Target, a DUF3168 domain-containing protein: MSVVRVQADPAPRLADWLETAMPSADIATGVPRNWSYDGRPLVVIADDSGPVQWPVKSDHTIRVTARAAGPDSARTVVRTAVGLLHTAKLTGIVISRSSGGVIGSRDSATSTYIASALMTIHARTEEL

Starting design, an 81-residue minibinder: SIRERRKRRIDELKDDLNKLLDKIIEAVDKGDKKEGYKYVRDMEKVLRELRELAKKMGDENALQVADELEEMMKLAIRAMQ

Here is the predicted structure of the unmutated complex.
């Protein structure tokens, strides 16, 4: 009887890990409905996908985005989140060195500043 | 410093391992078992070097990376068979 293998879904696992490692921020995989700045920055872990090398692994570009009250604060939050993620010990996940710099912008709808960085990860396929 | 050079070497070894794994997977896709097993031997040598250096430095994250890359290599080997 053959074993069923499935592609990993790393973003929720990265977010759960970061939530424990970075208590100073709210961590999610998407911007929560009706989110507004309440003195705590928001970090969103998004999976922008990548090549699949079946049946071994898939590669994922992970976009780490911080929302905070100022541009320097947003940049610091995202740099901290990325730095912490590079120390993570997560079964089936290998985090490569960051390939992109921090890109900033402003979100006028929430009067916050946004900073983003990209990471590349390799996620091992999973057995069901 | 020596610590900084060793940390850079760990990063190099991680990069080398990822490239070797990709080559093994490419060999699997081509059905070239001889090429695949040649890269497996190379990857095993680099895994040993990474583990030795990581242990010397107390770098637990690097040891975890080595373990996960070895598991991916085993999946590739199984796919060649």
């Amino acid at each position: 009887m053959s074993v069923v293998r499935v592609q990993a879904d790393p973003a929720p696992r990265l977010a759960d890990w970061l939530e424990t490692a970075m208590p100073s921020a709210d961590i999610a995989t998407g911007v929560p409905r009706n989110w507004s700045y309440d003195g705590r920055p928001l970090v969103v872990i998004a999976d922008d996908s990548g090549p699949v090398q079946w049946p071994v692994k898939s590669d994922h570009t992970i976009r780490v985005t911080a929302r905070a009250a100022g541009p320097d604060s947003a940049r610091t939050v995202v740099r901290t989140a990325v730095g912490l993620l590079h120390t993570a010990k997560l079964t089936g996940i290998v985090i490569s060195r960051s390939s992109g710099g921090v890109i900033g912008s402003r979100d006028s709808a929430t009067s916050t500043y946004i900073a983003s960085a990209l990471m590349t990860i390799h996620a091992r396929t999973e057995e069901l | 410093s020596i610590r900084e050079r060793r940390k850079r070497r760990i990063d190099e070894l991680k990069d080398d391992l990822n490239k070797l794994l990709d080559k093994i997977i490419e060999a699997v896709d081509k059905g070239d078992k001889k090429e695949g097993y040649k890269y497996v031997r190379d990857m095993e040598k680099v895994l040993r070097e990474l583990r030795e250096l990581a242990k010397k430095m107390g770098d637990e994250n690097a040891l975890q990376v080595a373990d996960e890359l070895e598991e991916m290599m085993k999946l590739a080997i199984r796919a060649m068979q």

The binder lays helices 1 and 3 across strands and loops of the target. The site combines nonpolar side chains (Pro55, Val56, Val94), basic ones (Lys57, Lys89, Arg97, Arg124) and accessible backbone between His86 and Gly92. All structures and binding effects described here are computed estimates that experiments would have to confirm. Each round makes swaps in the baseline, the best binder so far.

Round 1 tries p.Leu21Phe in helix 1, where the leucine rests against target Lys57. The variant comes out far behind in the prediction. It has no reliable bound arrangement, so the idea that the ring is too bulky remains an inference.

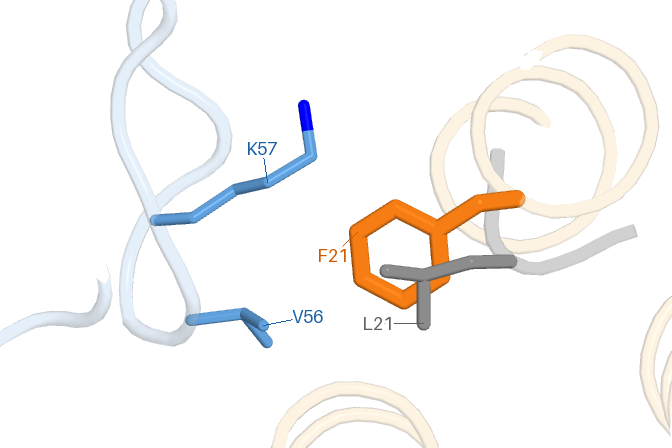
The p.Leu21Phe swap beside target Val56 and Lys57, with the old side chain gray, the new one orange and target residues blue. In every panel, a dashed line is a polar contact in that particular model; some don't hold up in repeat predictions, and the text doesn't count them.

Round 2 is p.Asp15Tyr/p.Asn61His/p.Glu68Met. Asp15 pairs with target Arg97, Asn61 hydrogen-bonds to the target backbone at His86 and Ala88, and Glu68 engages target Arg124 and the Gly92 backbone. The prediction puts it far behind, with no dependable placement. Removing two salt bridges is a plausible cause.

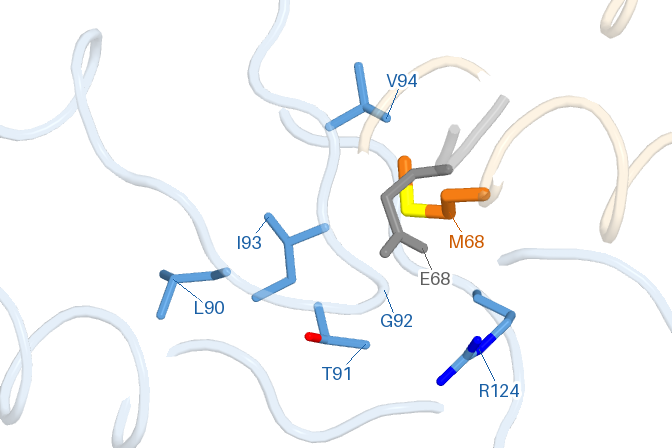
The p.Glu68Met swap near target Gly92, Val94 and Arg124.

In round 3, p.Leu21Phe/p.Glu68Gln/p.Ala79Val alters residues touching target Lys57, Arg124 and Pro55, respectively. This falls far behind, and its binding mode is unresolved. Glutamine gives up a negative charge, but Phe21 alone was already enough for a large setback.

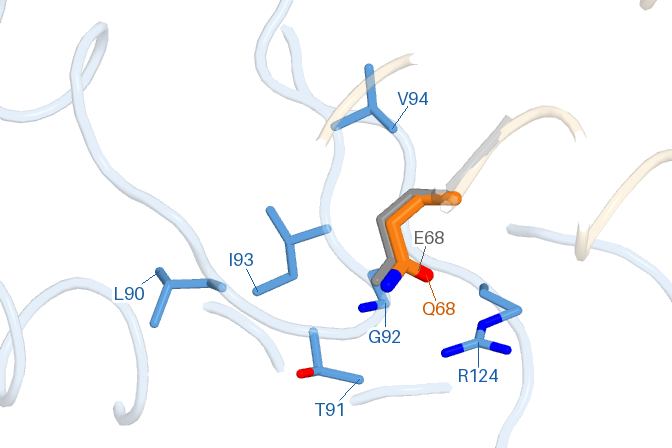
The p.Glu68Gln swap, overlaid on the baseline pose near target Gly92 and Arg124.

Round 4 changes helix 3 with p.Glu68Leu/p.Leu75Glu/p.Arg78Asp. Glu68 pairs with target Arg124, Leu75 lies against target Arg5, Val56 and Arg124, and Arg78 has no lasting contact. The design lands far behind and cannot be placed with confidence. It may suffer from exchanging polar and nonpolar character at 68 and 75.

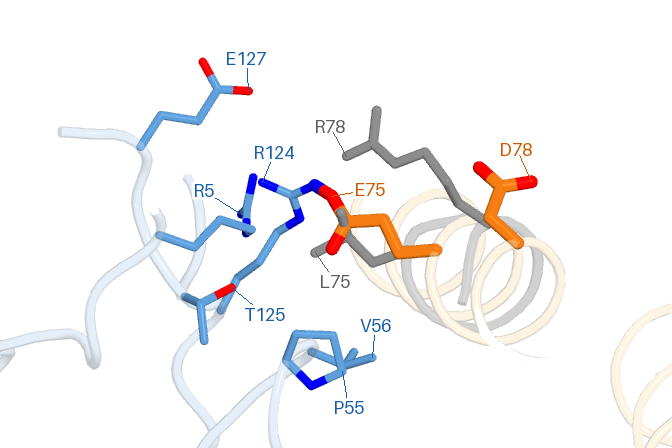
The p.Leu75Glu/p.Arg78Asp swaps near target Arg5, Val56 and Arg124.

Round 5 brings p.Ile25Met/p.Asn61Glu/p.Leu75Lys. Ile25 and Leu75 both touch target Val56, while Asn61 bonds to target backbone. It too comes out far behind in the prediction, without a trustworthy interface. Glutamate lacks the amide's hydrogen-bond donor, and lysine would approach target arginines; either could hurt.

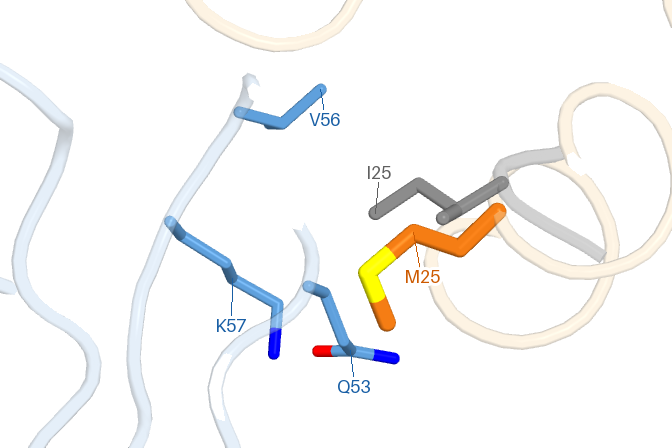
The p.Ile25Met swap, overlaid on the baseline pose near target Gln53 and Val56.

Round 6, p.Asp15Glu/p.Asn61Ser/p.Glu68Lys, revisits the partners of target Arg97, the His86 and Ala88 backbone, and Arg124. The result trails far behind, with its placement uncertain. Lys68 facing an arginine suggests charge repulsion, though the other swaps may contribute.

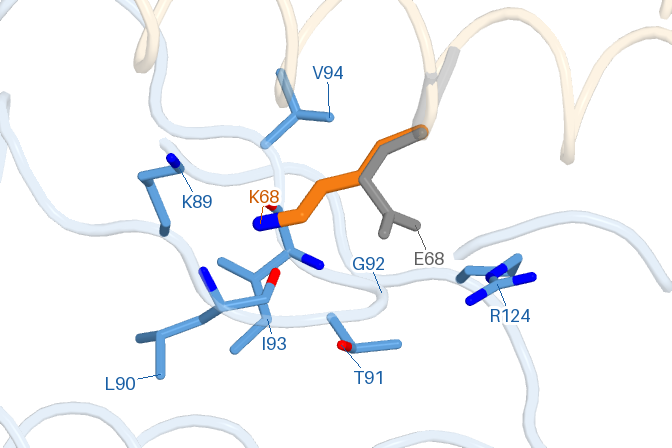
The p.Glu68Lys swap, overlaid on the baseline pose near target Gly92 and Arg124.

Round 7 tests p.Ile25Met/p.Ala76Arg. Ile25 contacts target Gln53 and Val56, and Ala76 only grazes that valine. The prediction leaves this pair far behind and settles on no clear complex. A long, charged side chain may fit poorly beside the valine.

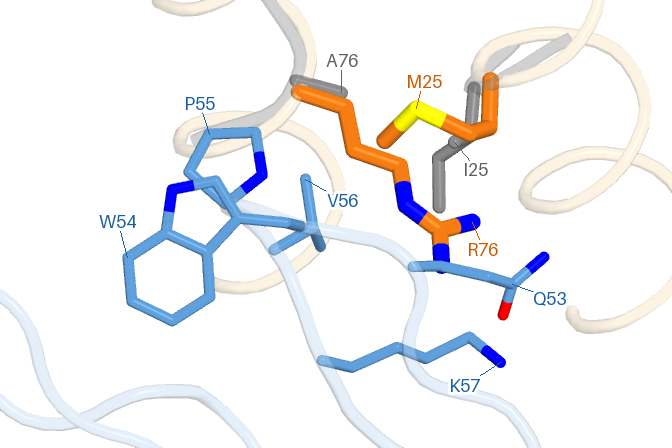
The p.Ile25Met/p.Ala76Arg swaps, overlaid on the baseline pose near target Gln53 and Val56.

In round 8, p.Leu21Met/p.Ala79Thr replaces residues that sit against target Lys57 and Pro55. Modest as the swaps look, the variant ends far behind. No reliable contacts are available to explain why.

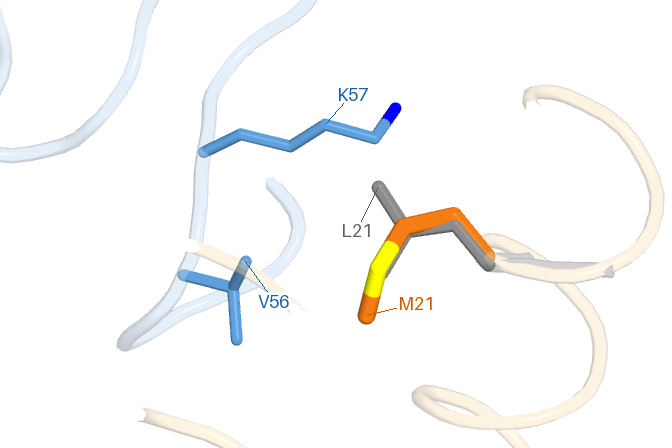
The p.Leu21Met swap, overlaid on the baseline pose near target Val56 and Lys57.

Round 9 applies p.Glu60Asp/p.Asn61Gln, still to the starting design. Glu60 forms a salt bridge with target Lys89, and Asn61 bonds to the target's His86 and Ala88 backbone. This comes out ahead in the prediction and becomes the baseline. Asp60 hardly reaches the lysine, but Gln61 keeps the backbone bonds and adds packing against target Thr87 and Lys89. Binder Gln64 also gains a bond to the target's Leu90 backbone. A closer fit along this stretch may outweigh the lost salt bridge.

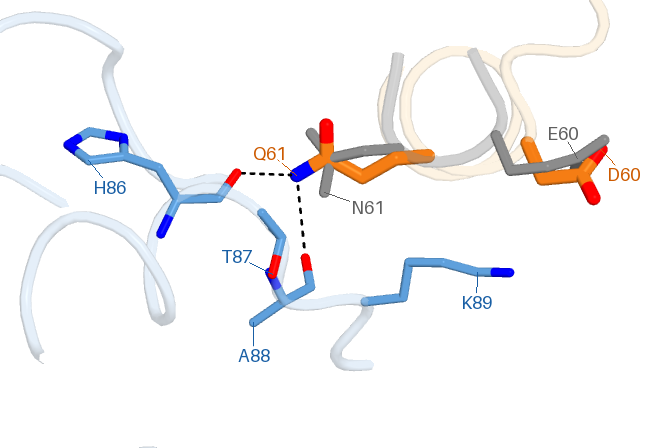
The p.Glu60Asp/p.Asn61Gln swaps beside target His86 through Lys89.

Round 10 is p.Asp60Glu/p.Glu68Asp/p.Leu75Glu. Asp60 brushes target Lys89, Glu68 pairs with target Arg124, and Leu75 covers target Val56 and nearby arginines. The variant drops far behind, with no credible bound position. As in round 4, a charge replacing Leu75 is a suspect, though it is not tested alone.

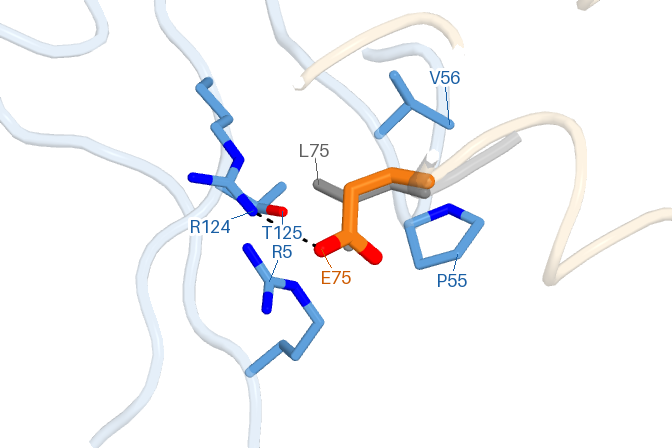
The p.Leu75Glu swap near target Arg5, Val56 and Arg124.

Round 11 makes p.Asp29Val/p.Met72Arg/p.Leu75Gln. Asp29 skims target Trp54, while Met72 and Leu75 both lie against target Val56 and Arg124. In the prediction it sits far behind, its interface undefined. Making both nonpolar helix 3 residues polar probably undermines their shared patch.

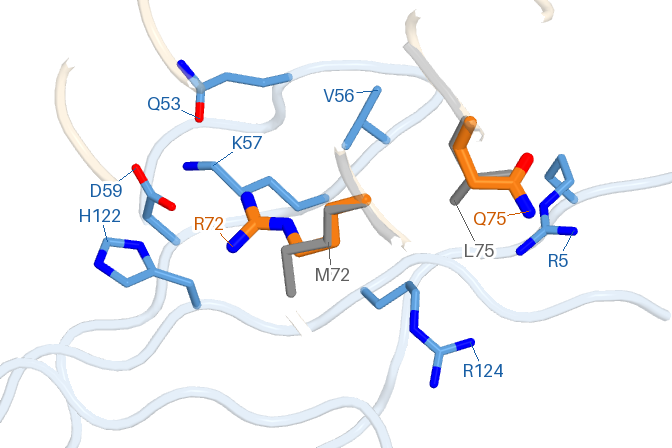
The p.Met72Arg/p.Leu75Gln swaps, overlaid on the baseline pose near target Val56, Lys57 and Arg124.

Round 12 tries p.Asn18Ile in helix 1, where the asparagine leans on target His122. The design comes out far ahead in the prediction, and Ile18 is carried forward. It touches the same histidine, so no new partner explains the gain. Isoleucine may be cheaper to bury than a polar amide, and it generally suits a helix better.

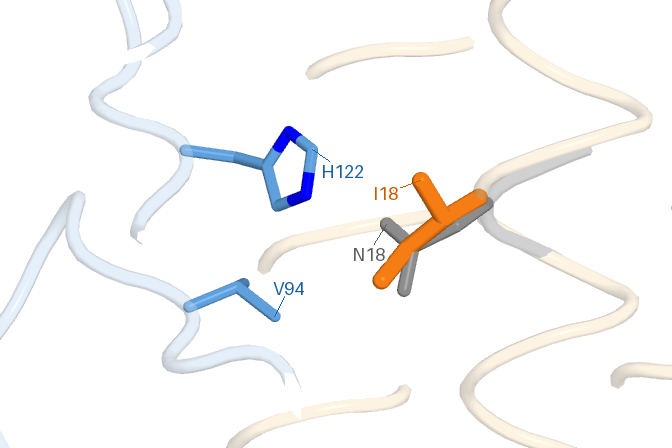
The p.Asn18Ile swap beside target Val94 and His122.

Round 13 combines p.Val28Lys/p.Asp29Asn/p.Glu68Asp. Val28 and Asp29 have no persistent contact in this baseline; Glu68 engages target Thr91, Gly92 and Arg124. The prediction places the variant ahead, and all three swaps join the baseline. Lys28 hydrogen-bonds to the target's Trp54 backbone, Asn29 stays free, and Asp68 retains the backbone bond and salt bridge while also packing against target Gly92. These additions may outweigh losses elsewhere, including bonds to target Gln53 and Leu90, but no single swap can be credited.

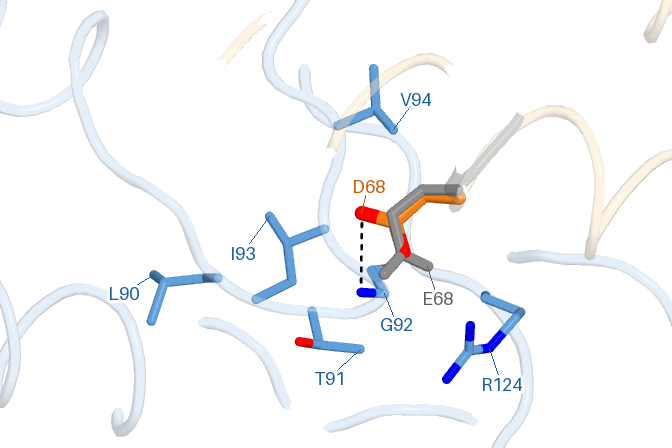
The p.Glu68Asp swap near target Thr91, Gly92 and Arg124.

In round 14, p.Met72Ile changes a residue spanning target Val56, Lys57 and Arg124. It finishes far behind. Ile72 loses the valine, which binder Ala76 now touches, and bonds to the target backbone at Trp54 and His86 disappear. The shorter, branched side chain seems to alter how both helices sit.

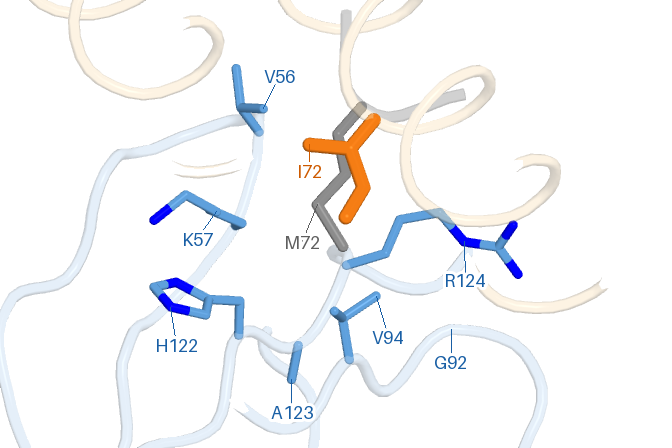
The p.Met72Ile swap near target Val56, Lys57 and Arg124.

Round 15 is p.Asp22Phe/p.Lys28Leu/p.Ala76Met. Asp22 pairs with target Lys57, Lys28 bonds to the target's Trp54 backbone, and Ala76 just reaches target Val56. The trio comes out far behind in the prediction. Phe22 and Leu28 find no stable partner. Met76 meets the valine, but binder Ile25 loses it and binder Ala79 leaves target Pro55. The new packing apparently cannot repay the lost contacts.

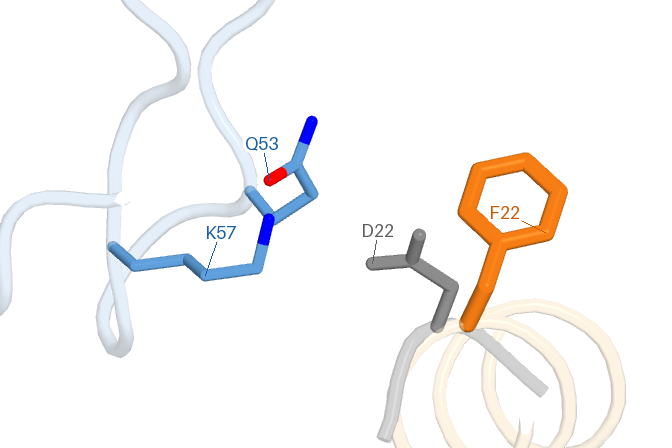
The p.Asp22Phe swap beside target Gln53 and Lys57.

Round 16, p.Asp68Phe, replaces the acid that holds target Arg124 and the Gly92 backbone. The prediction has it behind the baseline. The ring spreads over target Leu90, Thr91, Gly92 and Val94 but makes neither polar interaction. Although binder Glu71 takes up a salt bridge with the arginine, the acid at 68 appears to be worth more than the added packing.

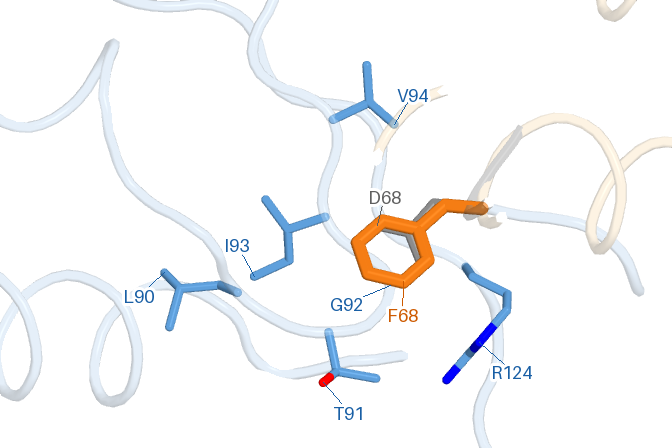
The p.Asp68Phe swap near target Leu90 through Val94 and Arg124.

Round 17 tests p.Lys28Gln/p.Asp68Leu, at residues bonded to the target backbone at Trp54 and Gly92. This pair falls far behind. Gln28 only skims the target's Trp54 loop, and Leu68 rests on target Gly92, Ile93, Val94 and Arg124 with no salt bridge. Losing polar anchors on both helices may explain a larger setback than in round 16.

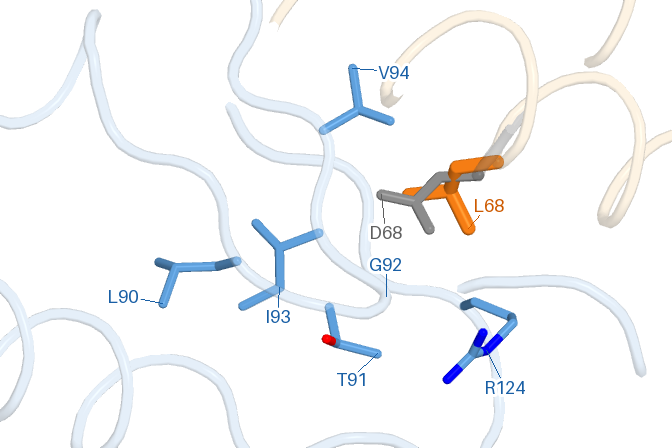
The p.Asp68Leu swap near target Gly92, Ile93, Val94 and Arg124.

Round 18 makes p.Leu21Phe/p.Lys28Arg/p.Asp60Tyr, at residues meeting target Lys57, Trp54 and, faintly, Lys89. It comes out far behind in the prediction. Arg28 preserves the backbone bond and Tyr60 remains peripheral, while Phe21 adds target Val56 and binder Val65 loses target Val94. Together with round 1, this suggests that the ring disturbs the fit.

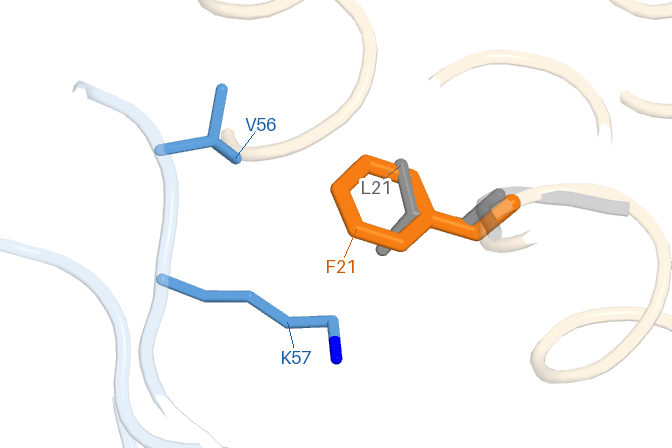
The p.Leu21Phe swap beside target Val56 and Lys57.

Round 19, p.Asp60Glu/p.Gln61Asn, restores two starting residues. Asp60 grazes target Lys89, and Gln61 engages target His86 through Lys89. The variant comes out about level, so the baseline stays. Glu60 lies against the lysine, and Asn61 bonds to the target backbone at Thr87 and Ala88. Either amide seems able to serve here, and the advantage in round 9 may depend on the surrounding sequence.

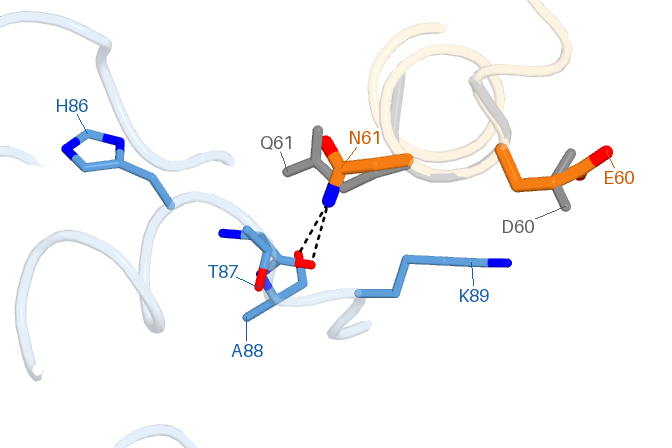
The p.Asp60Glu/p.Gln61Asn swaps beside target His86 through Lys89.

The best design overall is that of round 13, which carries p.Asn18Ile/p.Val28Lys/p.Asp29Asn/p.Glu60Asp/p.Asn61Gln/p.Glu68Asp and comes out far ahead of the start in the prediction, with a confidently modelled interface.

Its sequence: SIRERRKRRIDELKDDLIKLLDKIIEAKNKGDKKEGYKYVRDMEKVLRELRELAKKMGDDQALQVADDLEEMMKLAIRAMQ

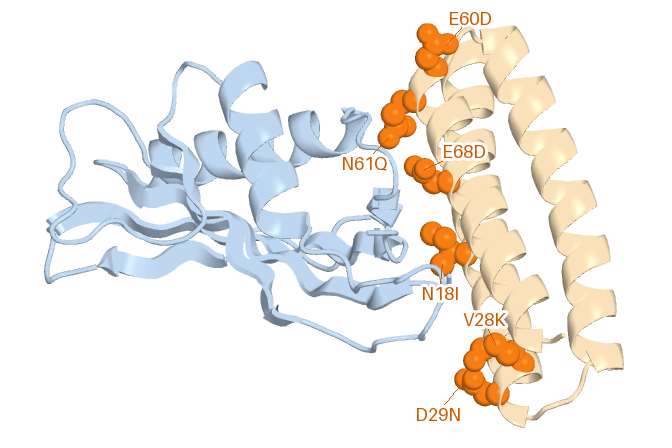
The whole final complex, with the target pale blue, the binder pale orange and side chains that differ from the start as orange spheres.

The predictions favor a binder with closely fitted nonpolar side chains flanked by polar anchors. Isoleucine at 18, against target His122, is the one gain traced to a single swap. Leu21 and Met72 are each much preferred to the nonpolar alternative tested alone, so shape appears to matter as well as hydrophobicity. Ile25, Leu75 and Ala79 complete the patch around target Pro55 and Val56, although the evidence for them comes from combined swaps.

Among polar positions, the predictions favor an acid at 68 for target Arg124 and the Gly92 backbone, and an amide at 61 for the backbone around target Ala88. With less direct support, they favor a long basic residue at 28 for the target's Trp54 backbone, and acids at 15 and 22 for target Arg97 and Lys57. They disfavor phenylalanine at 21, isoleucine at 72 and trading the acid at 68 for more nonpolar contact. Designs with polar residues at 72 or 75, or large ones at 76, also fare poorly in the predictions, though always alongside other swaps.